# Design review: a nanobody against a Sphingomonas PilZ domain protein

The starting design is a 123-residue nanobody (VHH) modelled against a PilZ domain-containing protein from Sphingomonas. All structures and binding outcomes here come from computation, and none has been measured.

Target sequence: MTDTRKSERIPLNCEVEFKRHGDARYRVDLLDFSPQGCCLSPPVRVEEGESISLRIPDMAAIHGRIAWVRDWKAGVEFDHPFHEAVFNLVVRRLEGPSGTS

Starting nanobody: QVQLQESGGGLVQAGGSLRLTCALSERTNIIYSLGWFRQPPGKEREFVASLNVQTGETHYTDSVKGRFTISRDNAENTLYLQMNSLKTEDTAVYYCAALARSRGSPGRREEYWGQGTQVTVSS

Residues are numbered sequentially along each chain, without an antibody numbering scheme. The nanobody surrounds the target's loop residue W72 with S33 of CDR1, S50 of CDR2, framework F37, and A97, L99 and E111 of CDR3. Next door, target D71 meets binder F37 and W113 and forms a salt bridge with binder R45.

On the target's strands, E15 and D29 pair with binder R101, and D29 also touches binder Y32 and R109. On the CDR2 side, binder N52 and E57 hydrogen-bond to the target's P43 backbone and Y26 respectively, while binder H59 lies against target V44 and R45.

Each candidate is compared with the template, meaning the best design up to that point.

## L99T

My read on L99T is a probable loss in affinity. In the template, this CDR3 leucine rests against target W72. Threonine is shorter and more polar, so it may cover the indole ring less well, but the candidate has no reliable pose in which to check that. The template stays.

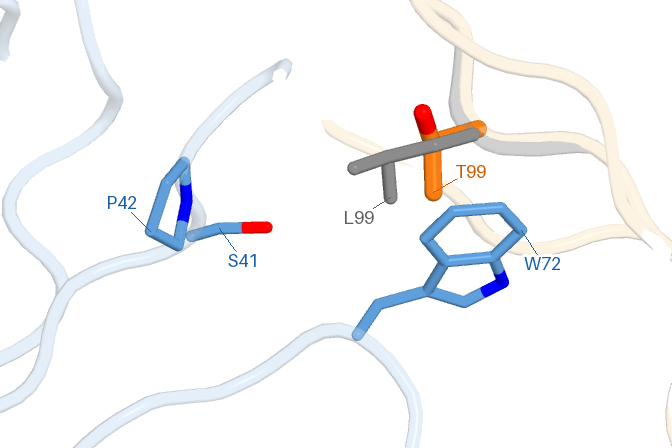
L99T laid onto the template's pose near target S41, P42 and W72, with the old side chain gray, the new one orange and target residues blue. Dashes in these pictures mark polar contacts in a single prediction; only those that persist from model to model count as bonds in the text.

## L99F

Bearing L99F, the nanobody is predicted to bind less strongly. Phenylalanine keeps the position greasy but puts a larger, rigid ring beside target W72. The pose is again uncertain, so a poor fit is only an inference. Leucine remains.

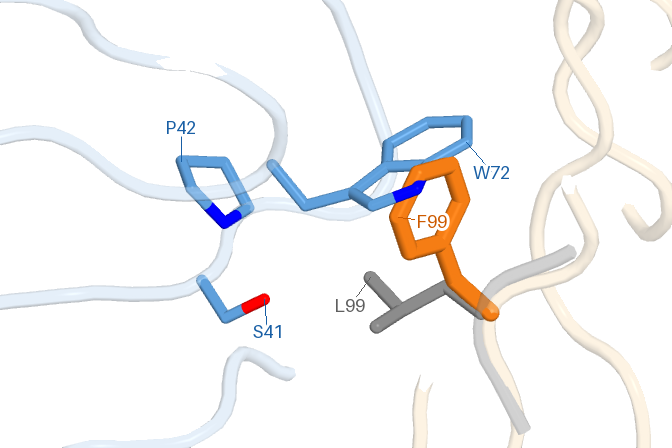
L99F laid onto the template's pose, with target S41, P42 and W72.

## L99M

After L99M, the binder is expected to show lower affinity than the template. Methionine is close to leucine in size, though unbranched and more flexible, and it too yields no dependable pose. The site beside target W72 seems to favor leucine's shape as well as its hydrophobicity. The mutation is dropped.

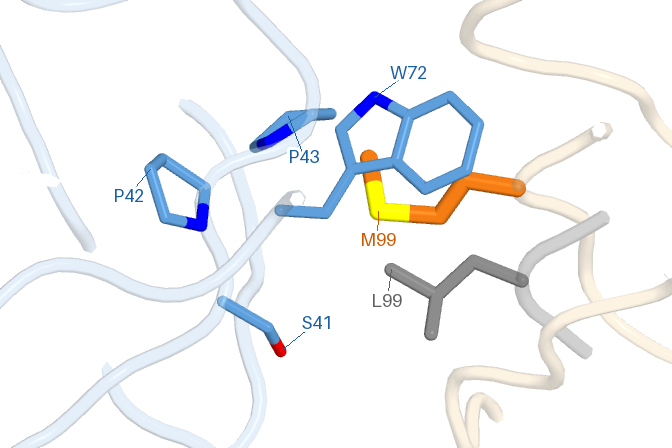
L99M beside target S41, P42, P43 and W72.

## A98S

If A98S is made, predicted binding is far better. This CDR3 position only grazes target W72, as either alanine or serine, but the whole pose shifts. Binder S33 now meets target P43 and hydrogen-bonds to its backbone, and binder R108 replaces R109 against target L31. Binder Y32 loses its hydrogen bond to target D29, and binder S50 leaves W72.

The new hydroxyl has no evident target partner, so the benefit is probably indirect, perhaps through how CDR3 is set. This candidate becomes the template.

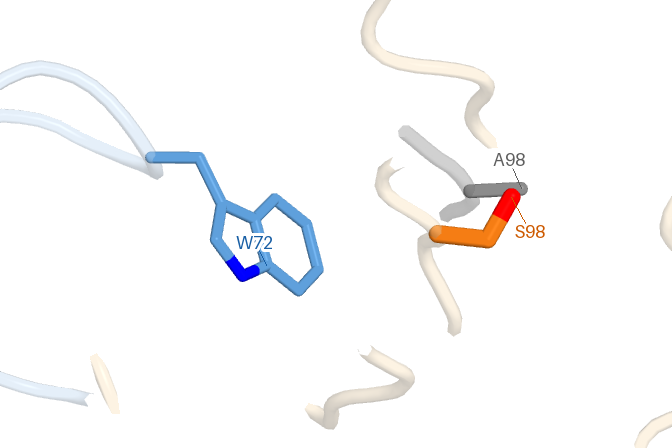
A98S with target W72.

## S33A+S50G

For S33A+S50G, the predicted result is parity with the template. Binder S33 hydrogen-bonds to target W72 and the P43 backbone, whereas alanine simply sits against both residues. Binder S50 only brushes target R45, and glycine makes no consistent contact. The serine hydroxyls look dispensable, although opposing effects could be cancelling. Neither mutation is kept from this candidate.

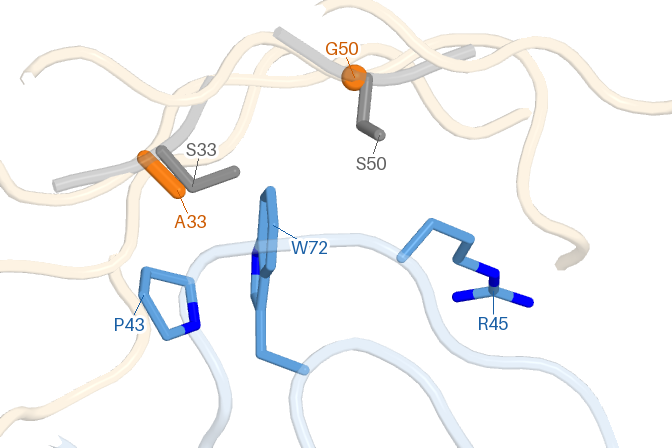
S33A+S50G with target P43, R45 and W72.

## N52H

The expected effect of N52H on affinity is beneficial. The CDR2 asparagine touches target V44 and hydrogen-bonds to the P43 backbone. Histidine gives up that bond but lies against target Y26, P43 and V44 together. A flat ring plausibly suits this aromatic and aliphatic patch better than a small amide does. N52H joins A98S in the template.

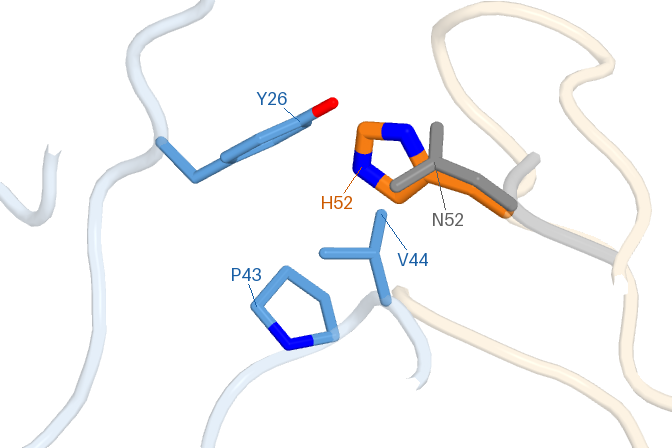
N52H against target Y26, P43 and V44.

## L99M+R109K

L99M+R109K reads as a probable loss in affinity. Binder M99 keeps leucine's contacts with target P43 and W72 and extends to S41 and P42. In the current template, CDR3's R109 forms salt bridges with target E15 and D29. Lysine preserves these, but loses the hydrogen bond to the target's R27 backbone and the contact with V28.

Lysine lacks arginine's broad hydrogen-bonding head, which may matter here. However, L99M has already fared poorly alone, so the loss cannot be assigned to R109K. The template is unchanged.

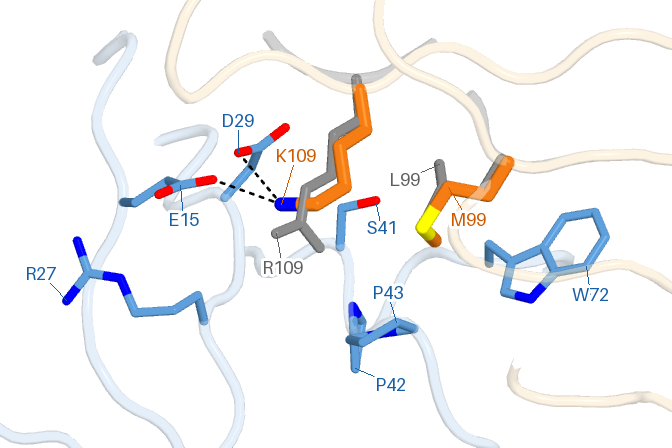
L99M+R109K with target E15, R27, D29, S41, P42, P43 and W72.

## S33V+G35I

With S33V+G35I, the nanobody is predicted to bind far less strongly. Binder S33 is tucked against target P43 and W72, and binder G35 lies at the fringe of W72. Both CDR1 mutations add branched bulk, and no trustworthy pose emerges. Crowding around the tryptophan is a reasonable guess, with either mutation possibly responsible. Both are discarded.

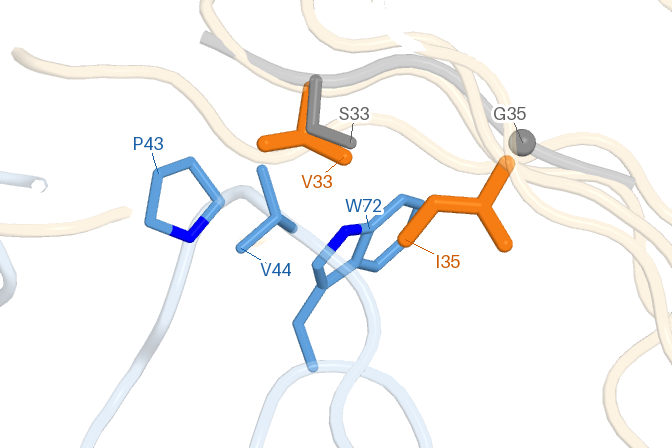
S33V+G35I laid onto the template's pose, with target P43, V44 and W72.

## H59M+R109N

After H59M+R109N, modelled affinity falls far below the template's. Binder M59 touches target R45 just as histidine does. Binder N109 keeps a backbone hydrogen bond to target D29 and adds a bond to the S41 backbone, but the salt bridges to E15 and D29 disappear. Binder S33 and L99 also lose their close fit against target P43, and binder E57 its bond to Y26.

Removing a positive charge beside the acidic pair is the likelier cause, though the mutations are not separated. The template stands.

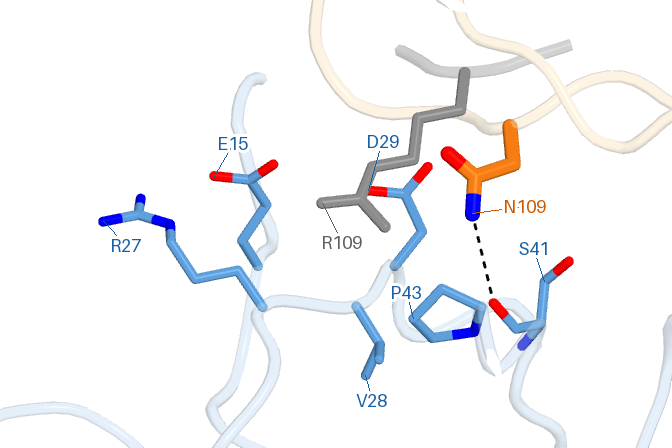
R109N with target E15, R27, V28, D29, S41 and P43.

## R109V

If R109V is made, binding is likely to be poorer. Valine touches target D29 and L31 but cannot reproduce arginine's salt bridges or its hydrogen bond to the R27 backbone. The pose shifts, with binder S33 moving from target P43 to S41, binder F47 replacing F37 at target D71, and binder Y32 reaching D29.

This single mutation supports the inference that a long, basic side chain at 109 helps hold the nanobody in place. Arginine is retained.

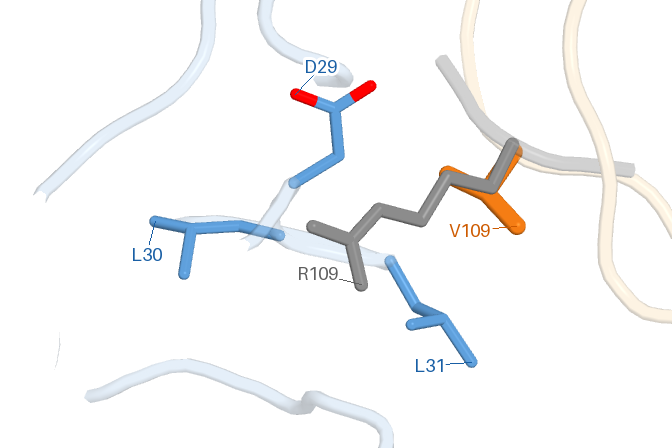
R109V with target D29, L30 and L31, the old binder laid onto the new pose.

## Y32K+S33A

For Y32K+S33A, the computed result is a gain in binding over the template. Binder Y32 only skims target P43, whereas lysine forms salt bridges with E15 and D29 and hydrogen-bonds to the R27 backbone. Binder A33 stays against target P43 and W72 without serine's hydrogen bonds.

Binder R109 gives up its links to target E15 and the R27 backbone, along with its backbone bond to D29, so K32 appears to take over part of its role. Binder S50 returns to target W72, R101 settles against E15, and G107 regains a backbone bond to N13.

The added charge is an appealing explanation, especially as S33A with S50G made little difference, but Y32K is never tested alone. Both mutations enter the template.

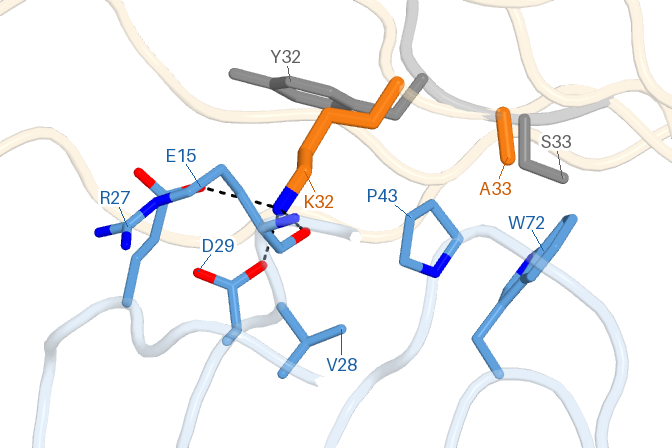
Y32K+S33A with target E15, R27, V28, D29, P43 and W72.

## G107S

G107S is expected to have no real effect on affinity. This CDR3 position hydrogen-bonds to target N13 through its backbone, which serine does as well as glycine. The new side chain finds no partner, and the template keeps G107.

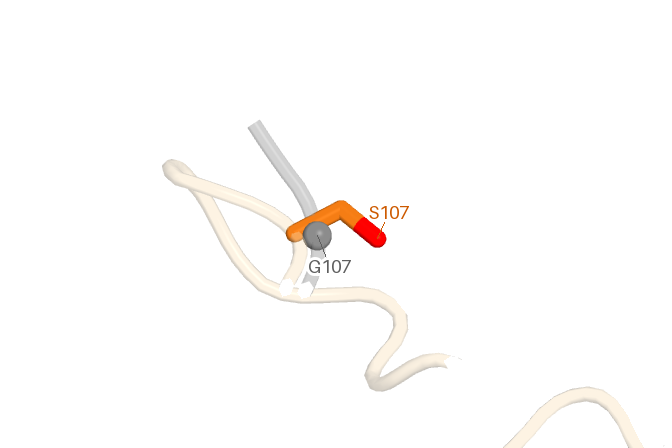
G107S, with no target residue close enough to be drawn.

## L34S+L99F

My read on L34S+L99F is a large predicted loss in affinity. Binder position 34, in CDR1, is marginal to target W72 either way. Binder F99 keeps target P43 and W72 and adds P42, binder R101 draws closer to D29, and binder E111 moves away from the like-charged D71.

These contacts do not explain the loss. Position 34 usually faces a nanobody's core, so serine may weaken the support for CDR1, and L99F has already been unfavorable alone. Neither is adopted.

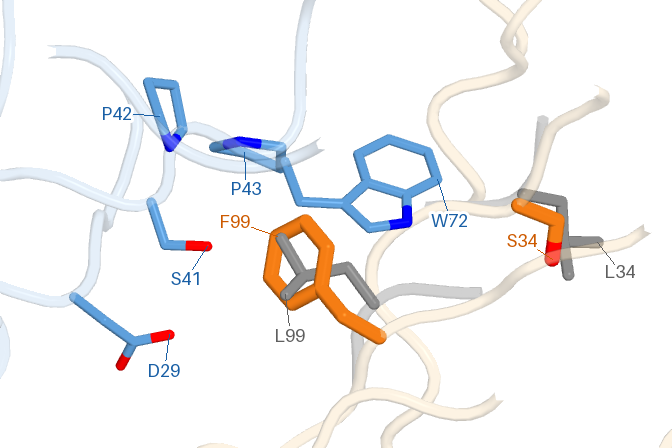
L34S+L99F with target D29, S41, P42, P43 and W72.

## S98P

Bearing S98P, the nanobody is predicted to bind much more weakly. Binder S98 hardly contacts target W72, yet proline leaves the candidate without a credible pose. Proline restricts the backbone and removes its amide hydrogen, which could distort the base of CDR3. As with A98S, the position seems to act through loop shape. Serine stays.

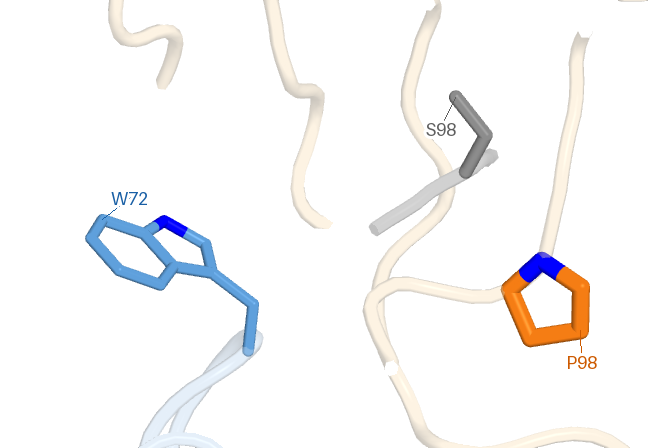
S98P with target W72.

## G107H+E111I

After G107H+E111I, the binder is expected to lose affinity relative to the template. Binder H107 trades the bond to target N13 for contact with P11 and a backbone bond to L12. Binder I111 removes a negative charge near target D71 and lies against W72 and K73.

Those changes look reasonable locally, but the pose shifts. Binder F47 and S50 move toward target P43, while K32 loses its salt bridge to D29, A33 leaves P43 and S50 leaves W72. The lost contacts may outweigh the new ones, and the template is kept.

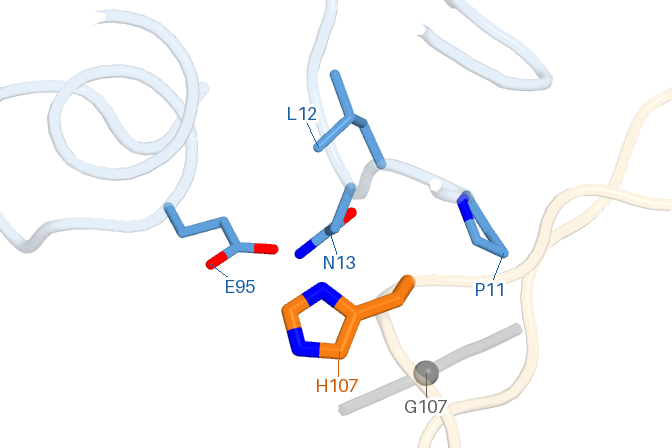
G107H with target P11, L12, N13 and E95, the old binder laid onto the new pose.

## H59Y

If H59Y is made, binding is likely to be comparable. Tyrosine covers target V44 and R45 as histidine does. Binder K32 picks up contact with target P43, and binder E57 with Y26, without a predicted benefit. Either ring seems adequate here, and the template keeps H59.

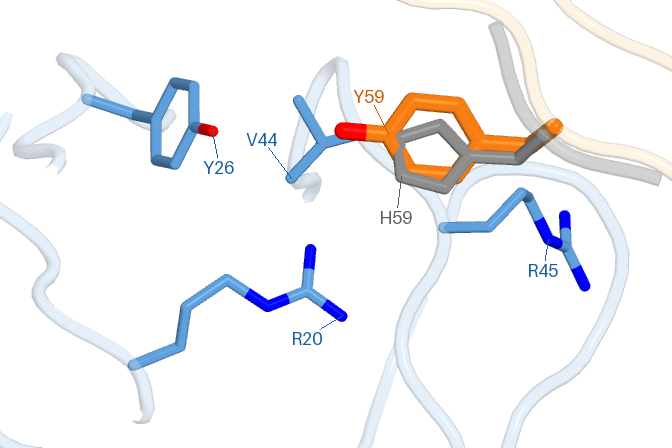
H59Y with target R20, Y26, V44 and R45.

## The final design

The best design overall carries Y32K+S33A+N52H+A98S. It is predicted to bind far better than the starting nanobody, and its interface is modelled with confidence.

Final nanobody: QVQLQESGGGLVQAGGSLRLTCALSERTNIIKALGWFRQPPGKEREFVASLHVQTGETHYTDSVKGRFTISRDNAENTLYLQMNSLKTEDTAVYYCASLARSRGSPGRREEYWGQGTQVTVSS

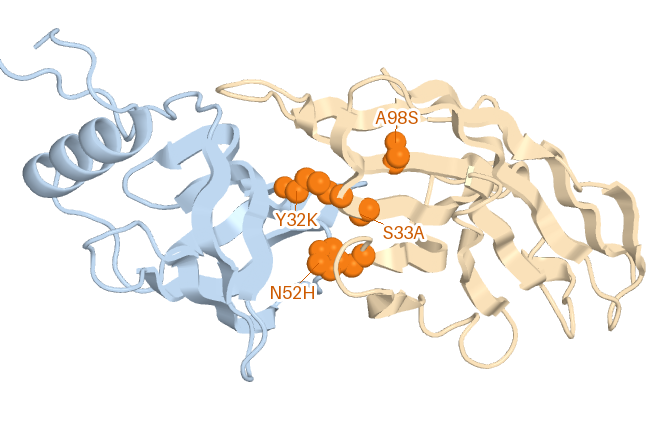
The final complex, with the target pale blue, the binder pale orange and the side chains that differ from the start as orange spheres.

## What this target wants from a binder

The predictions favor a close-fitting enclosure for target W72, formed by binder A33, F37, S50, A97, L99 and E111. Leucine is preferred at 99, and serine or alanine suits 33. Serine at 98 gives the largest predicted gain, apparently indirectly. Beside this enclosure, binder R45 pairs with target D71 and W113 rests against it, though neither is tested by mutation.

At target E15 and D29, the models favor long, positive side chains, supplied by binder K32 and R101, with R109 lying across target D29, L31 and S41. At target Y26, P43 and V44, they favor a histidine ring at binder 52 over asparagine. Binder 59 accepts histidine or tyrosine, and 107 glycine or serine.

The predictions argue against proline at 98, against threonine, phenylalanine or methionine at 99, and against short, neutral residues at 109. Bulk at 33 and 35, serine at 34, and G107H+E111I also look unfavorable, though that evidence comes only from paired mutations. New contacts alone are a poor guide, since several candidates gain them and still lose predicted affinity.